Substitutions in a minibinder against meiotic nuclear division protein 1 homolog

The target was meiotic nuclear division protein 1 homolog from Filarioidea.

Target sequence: MLELFYESNEFFQMKDLEKIAPKKKGIVPQSVKGITQLLVDEGLVECEKIGTFVCYWAFPSQAVITRKKQLQELDEKIYNLETKLQELKTDVAVAKNGKEATAEREKLQLQINELQTKHETLMKKLEKLSEEGPEAIARLENETAKIRDKANRWTDNIFAAKKWCKKKFNIEEKVLNAQFEIPSELDYLD

Starting binder sequence: MIDDTLLKLMRKGQALAEFLAERAEGDDDEDFQEFLEEMREQWDDAMDSIERYQELLEEFERRS

This is the structural model for those sequences.
Amino acid sequence: MLELFYESNEFFQMKDLEKIAPKKKGIVPQSVKGITQLLVDEGLVECEKIGTFVCYWAFPSQAVITRKKQLQELDEKIYNLETKLQELKTDVAVAKNGKEATAEREKLQLQINELQTKHETLMKKLEKLSEEGPEAIARLENETAKIRDKANRWTDNIFAAKKWCKKKFNIEEKVLNAQFEIPSELDYLD
Amino acid sequence: MIDDTLLKLMRKGQALAEFLAERAEGDDDEDFQEFLEEMREQWDDAMDSIERYQELLEEFERRS
Repeated sequence: MLELFYESNEFFQMKDLEKIAPKKKGIVPQSVKGITQLLVDEGLVECEKIGTFVCYWAFPSQAVITRKKQLQELDEKIYNLETKLQELKTDVAVAKNGKEATAEREKLQLQINELQTKHETLMKKLEKLSEEGPEAIARLENETAKIRDKANRWTDNIFAAKKWCKKKFNIEEKVLNAQFEIPSELDYLD
Repeated sequence: MIDDTLLKLMRKGQALAEFLAERAEGDDDEDFQEFLEEMREQWDDAMDSIERYQELLEEFERRS
């Protein structure tokens, strides 16, 4: 049963597991629910209620491999904490692009804040020193508007990506929102 | 002004896109592959715009 989760790297509902596990692993269909609950009780499979349904998953790349030592309860608590730390480090390291995106995003945010402060300072200088200051300020404001527009399009990109996840992998939107910490109500306020 | 919330949302969306791209290896659905390519291009484009803004501000400071 546990190998099924590791082989797929997918989120499952119990309905999916009852269909797939007998076919792939020869597990009696009536036993699937009990065995899955045992794996959850032992901390080997994650289970979370998302909206009105319950999702199950185990990701070997997200789960610390060495946790085999944690067959004992005490080690499992330590291991879960280390797994969460390792997941954060793995998010940083999945970040072969995402470390760039996460570190780059944080770096870019700091740079944007610095640029805004410098922009205000330079605007004051320009008002004192040059009649051409308004043109330079307008160019900076135009670039800011472009960046804002590009960032705003990512709400649509997230919706589209969630639709593809459901279409291709039968992963429900609420599971994705929980895993990627996406707000469940992305509000398009005008 | 660039909203911090929007940038965080972009990052979360990119993480989801990367998740899809890893699972899409060998998938021959052209619409799916086009979507993944479009998202990657939009990310790169946004990063380029941020870099261009930084260049303009540095140039502006140099003239001061």

All structures, and every gain, loss or lack of change reported here, were computed rather than measured.

Following K8R, predicted affinity for the target stayed about level with that of the starting design. In the binder's first helix, K8 had no steady target contact, whereas arginine reached target E48 and formed a salt bridge. The added charge pair brought no evident benefit, and the starting design remained the current lead.

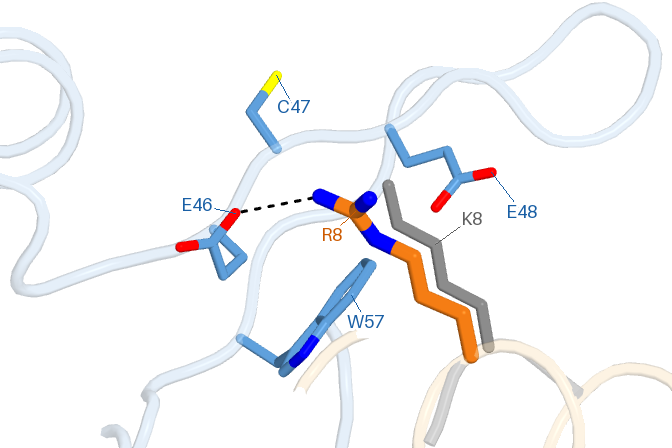
K8R near target E46, C47, E48 and W57, with the old side chain gray, the new one orange and target residues blue. These views use one predicted model apiece and draw its polar contacts as dashes; the text goes by what most predictions agree on, which may be fewer bonds.

The Q14V variant was modelled as a better binder than the current lead. Both side chains lay against target W154, and valine may have offered the indole ring a more suitable nonpolar surface. The pose also shifted: binder T5 and L6 met target F11 and T5 hydrogen-bonded to the target N9 backbone, while some packing elsewhere was lost, so the gain need not have been local. Q14V was carried forward.

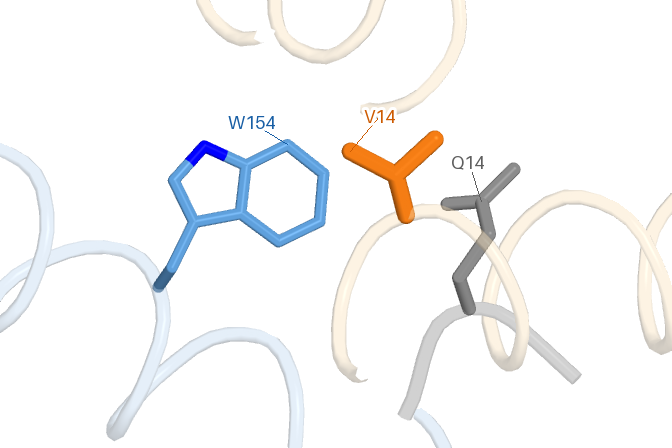
Q14V beside target W154.

M39V+A46S was expected to strengthen the complex. In the binder's second helix, V39 kept methionine's contacts with target W154 and N157, while S46 replaced alanine's packing against W154 with a hydrogen bond. Binder L6 also reached that ring as the pose moved. Neither substitution could be credited alone, and both entered the current lead.

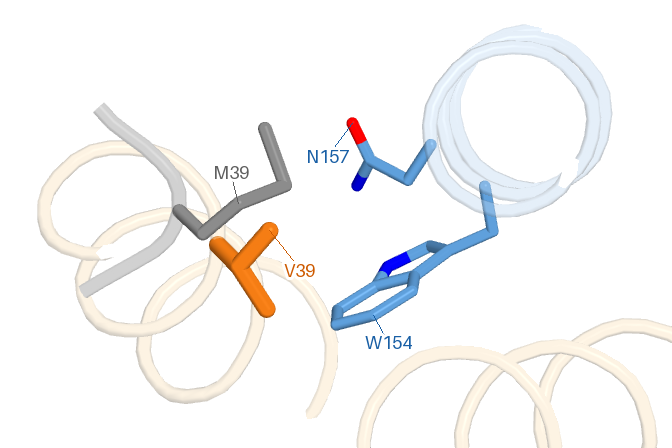
M39V beside target W154 and N157.

Computed affinity after D3A was about the same as the current lead's. Aspartate and alanine alike only grazed target I147 from the start of the first helix, suggesting a peripheral position. A shifted pose added a distant salt bridge from binder R63 to target E132, but the substitution was not kept.

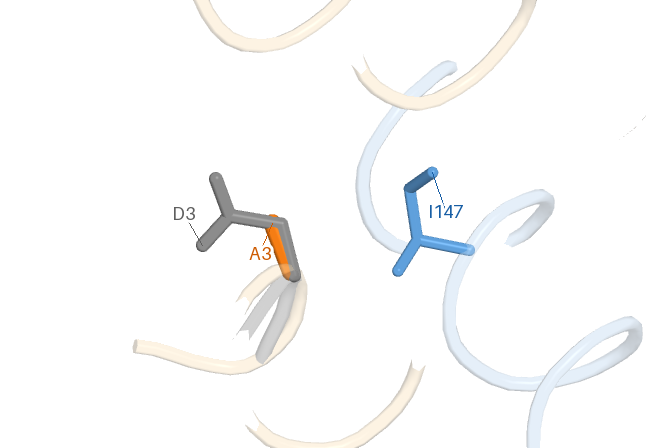
D3A near target I147.

The F19W+F35I variant was predicted to bind about as well as the current lead. The larger W19 retained target I171 and F180 and exchanged C165 for L176 and Q179. Binder I35 covered target A160, A161 and W164, as phenylalanine had. These mostly nonpolar patches seemed to accept other hydrophobic shapes, though opposing effects could have cancelled. The pair was set aside.

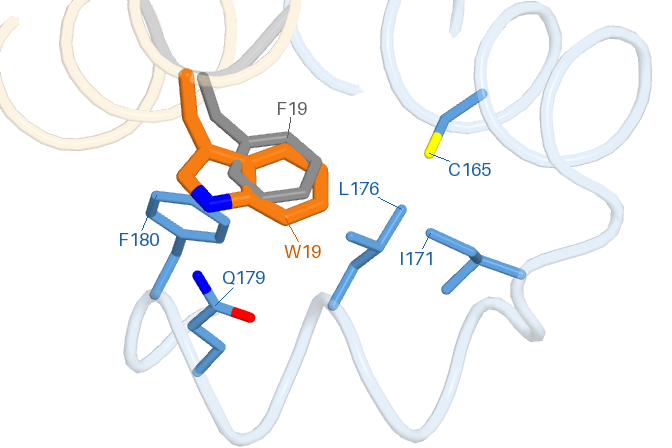
F19W among target C165, I171, L176, Q179 and F180.

G13A was expected to make the complex stronger. Glycine in the first helix had scarcely reached target W154 and I158, whereas the alanine methyl rested on W154. Filling a small gap and stabilizing the helix were both plausible reasons. The pose shifted too, adding a salt bridge from binder R52 to target E143. This variant became the current lead.

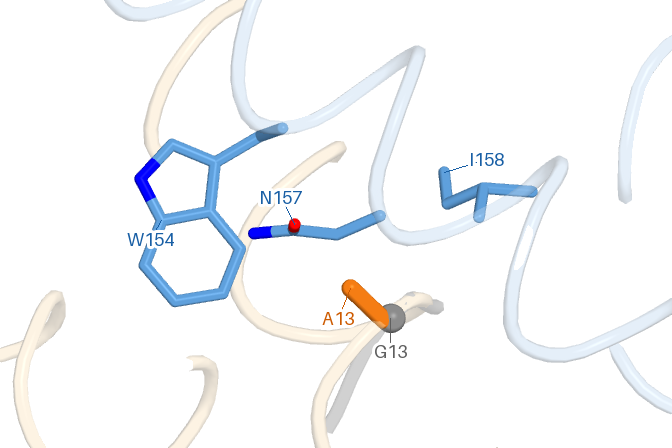
G13A near target W154, N157 and I158.

Predicted affinity decreased following A15Y+F60I, with the current lead as reference. Binder Y15 lay against target F180 as alanine had. Near the end of the second helix, F60 had occupied a hydrophobic patch of target A63, V64, A136, I137 and L140, of which I60 retained only A136. That loss might have mattered, but the step did not separate it from the added bulk at binder position 15. Neither change was kept.

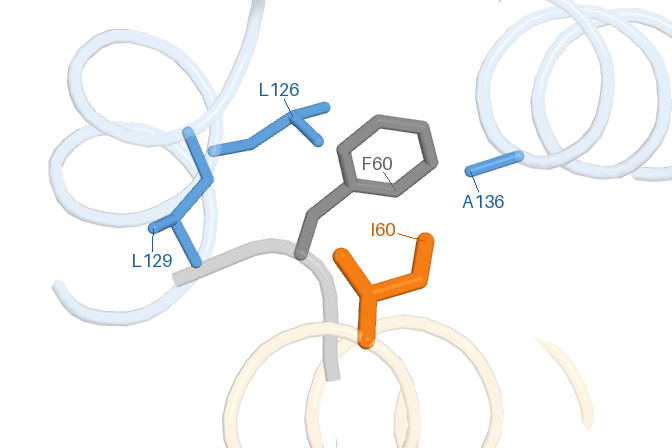
F60I near target L126, L129 and A136.

The A13W variant was modelled as a far worse binder than the current lead and was dropped. Tryptophan touched target N157 and I158 as well as W154, but binder V14 lost W154 and binder K12 lost its hydrogen bond to the target F180 backbone. A space suited to a methyl group probably could not take an indole without disturbing its neighbours.

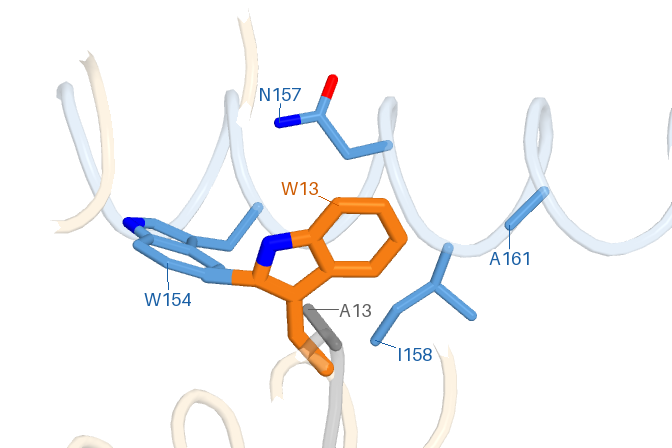
A13W among target W154, N157, I158 and A161.

D4Q was expected to leave the strength of the complex essentially unchanged. Both side chains, early in the first helix, merely brushed target N9, so removing the charge apparently affected little at the interface. The current lead kept D4.

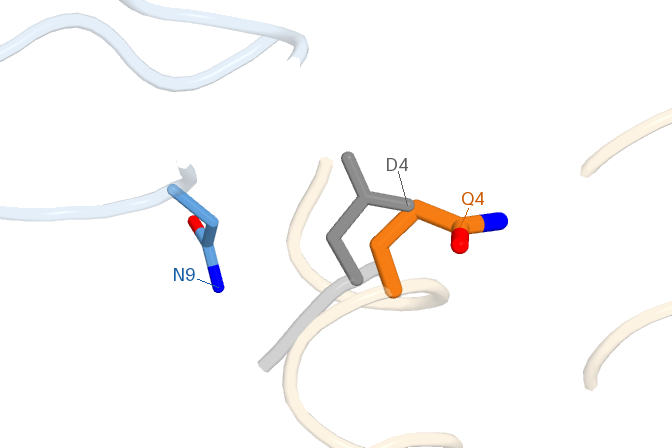
D4Q near target N9.

Predicted affinity was maintained following S46D. Aspartate preserved serine's hydrogen bond to target W154 and added salt bridges to target K150 and R153. However, the bridges from binder D45 to target K150 and from binder R52 to target E143 disappeared, suggesting an exchange of charge pairs with no net gain. S46 stayed.

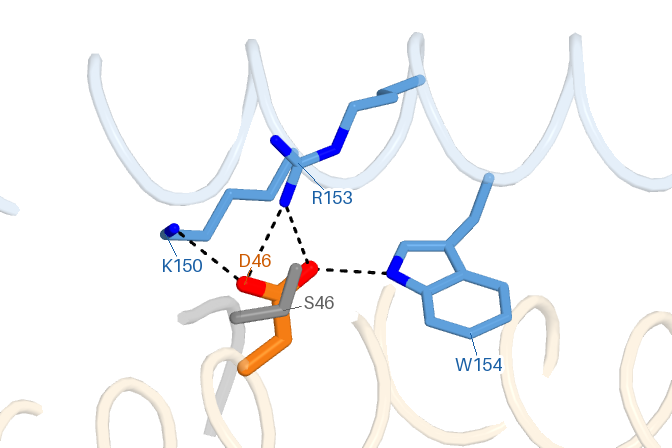
S46D beside target K150, R153 and W154.

Against this target, the Q42Y+Y53P variant was a far worse predicted binder than the current lead. Y42 still lay against target R153 and W154 but lacked glutamine's hydrogen bond to N157. Binder Y53 had covered target L140, E143, T144 and I147, where proline made no lasting contact. Proline, lacking a backbone amide hydrogen, may also have distorted the second helix. The share of each substitution was unresolved, and both were discarded.

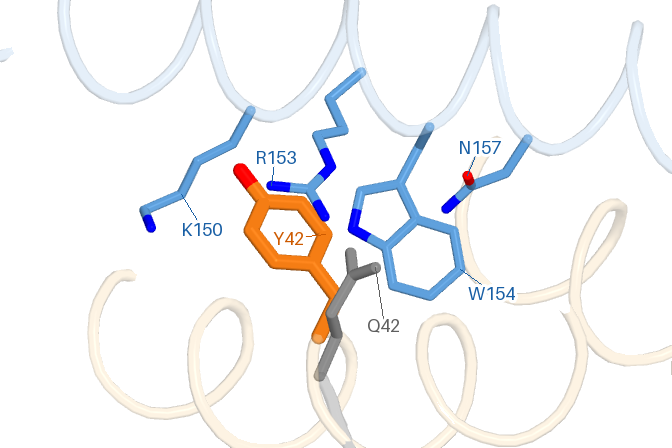
Q42Y among target K150, R153, W154 and N157.

M10D was expected to weaken the complex greatly. Methionine in the first helix had rested on target W154, while the variant could not be placed on the target with confidence, leaving its contacts unknown. The cost of burying a short, charged side chain against an aromatic ring was a likely explanation. M10 was retained.

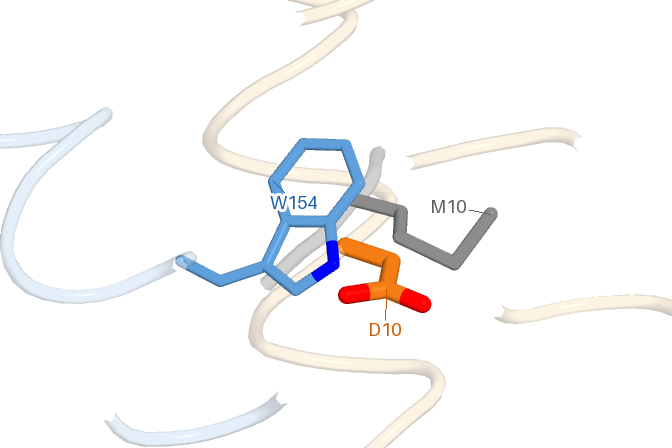
M10D near target W154.

Relative to the current lead, computed affinity held steady after K12T. Lysine had hydrogen-bonded to the backbone of target F180 and E181, whereas the shorter threonine nestled against target I158 and I182. Nonpolar contact may have compensated for the lost bonds. The substitution was not adopted.

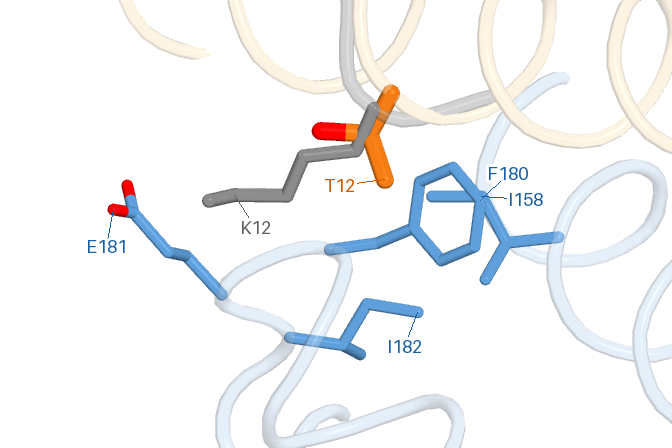
K12T among target I158, F180, E181 and I182.

The S46E variant was predicted to bind far more weakly than the current lead and was rejected. Like aspartate, glutamate formed salt bridges with target K150 and R153 while those of binder D45 and R52 were lost. Unlike aspartate, it pressed against target W154 without a hydrogen bond. Its extra methylene may have crowded the site and carried the carboxylate out of bonding position.

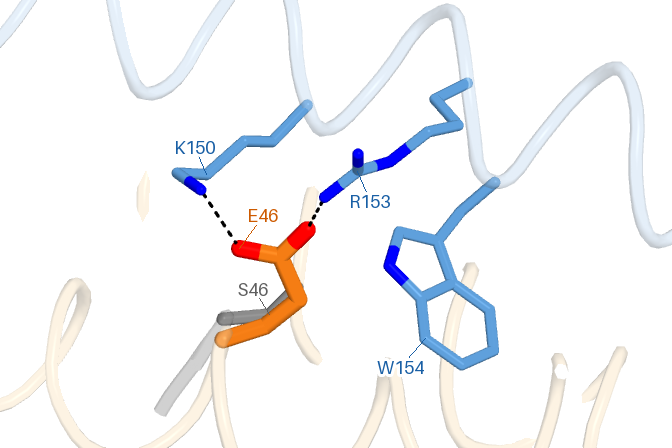
S46E beside target K150, R153 and W154.

L16R was expected to leave the complex much weaker. Leucine had projected from the first helix into a hydrophobic pocket of target I158, A161, F180 and I182. No reliable pose emerged for the variant, presumably because that pocket could not accommodate a long, charged side chain. The current lead kept L16.

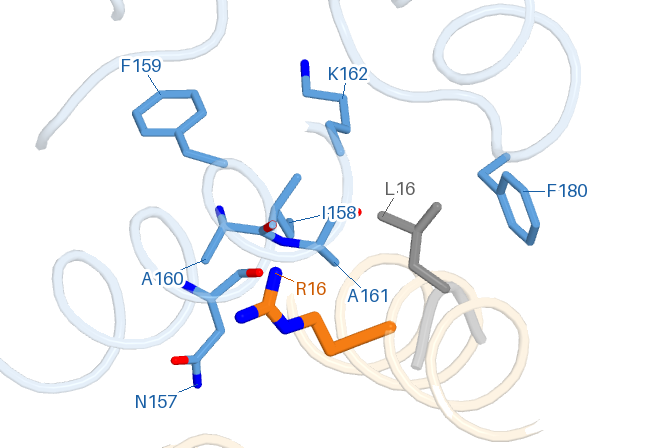
L16R laid onto the earlier design's pose, near target I158, A161 and F180.

Modelled affinity was little changed following R63N. At the end of the second helix, arginine had formed a salt bridge with target E132 but also sat near the like-charged target R67. Asparagine hardly reached E132, so an attraction and a repulsion may have been removed together. The change was not carried forward.

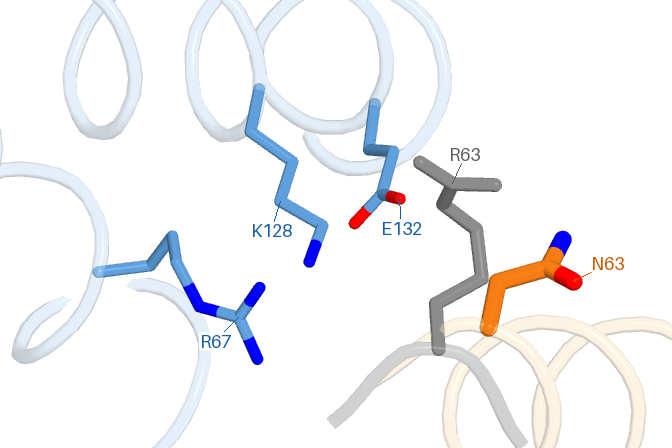
R63N near target R67, K128 and E132.

The D45E+F60I variant was computed to be about as good a binder as the current lead, which stayed in place. The salt bridge from binder position 45 moved from target K150 to R153, and I60 held target A136 and L140 out of phenylalanine's wider patch. Isoleucine was thus tolerated in this pairing, hinting that A15Y contributed to the earlier decline, although F60I was never tried alone.

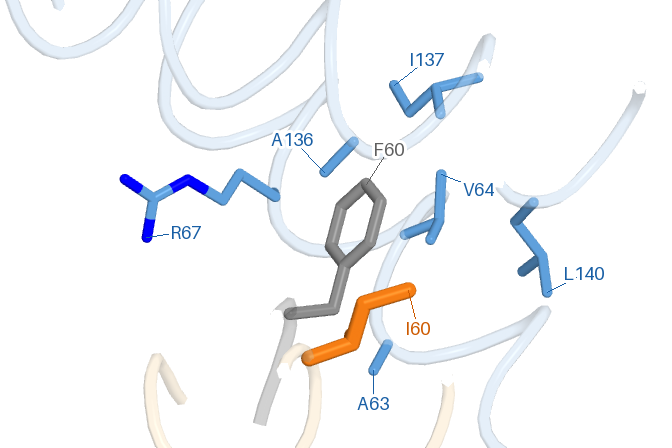
F60I among target A63, V64, R67, A136, I137 and L140.

A13L+F60Q was expected to weaken the complex sharply. L13 reached target W154, N157 and I158, while binder V14 lost target W154 and binder L16 lost target I158, resembling the apparent crowding with A13W. The polar Q60 only skimmed the hydrophobic patch that phenylalanine had filled. Either substitution could have been costly, and neither was kept.

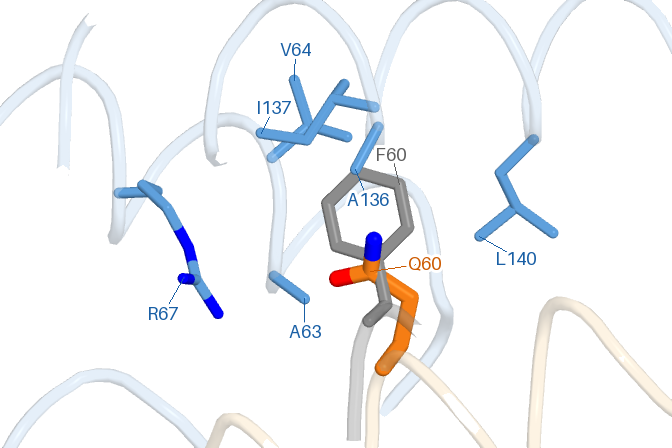
F60Q among target A63, V64, R67, A136, I137 and L140.

The best design overall carried G13A+Q14V+M39V+A46S. It was predicted to bind far better than the starting design, with a confidently modelled interface.

Final binder sequence: MIDDTLLKLMRKAVALAEFLAERAEGDDDEDFQEFLEEVREQWDDSMDSIERYQELLEEFERRS

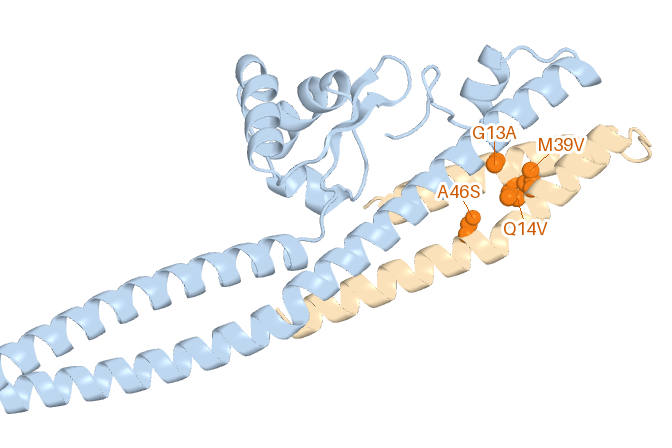
The final complex, with the target pale blue, the binder pale orange and the side chains that differ from the start as orange spheres.

The predictions favored a close fit around target W154: nonpolar M10 and V14 on the binder, and alanine at position 13, where glycine did less well and tryptophan far worse. Binder V39 and S46 helped as a pair, and position 46 suited a short side chain able to hydrogen-bond to that ring, serine or aspartate. Binder position 16 called for a hydrophobic residue in the pocket lined by target I158, A161, F180 and I182. Binder F19, F35, Y53 and F60 extended the nonpolar interface, with paired changes suggesting some latitude for other hydrophobic residues at 19, 35 and 60.

New salt bridges from binder positions 8 and 46 brought no predicted gain, nor did changes at peripheral positions 3, 4 and 63. The predictions argued against charge at binder positions 10 and 16, bulk at 13 and glutamate at 46. Less certainly, since these came only in pairs, they also disfavored tyrosine at 15 or 42, proline at 53 and glutamine at 60.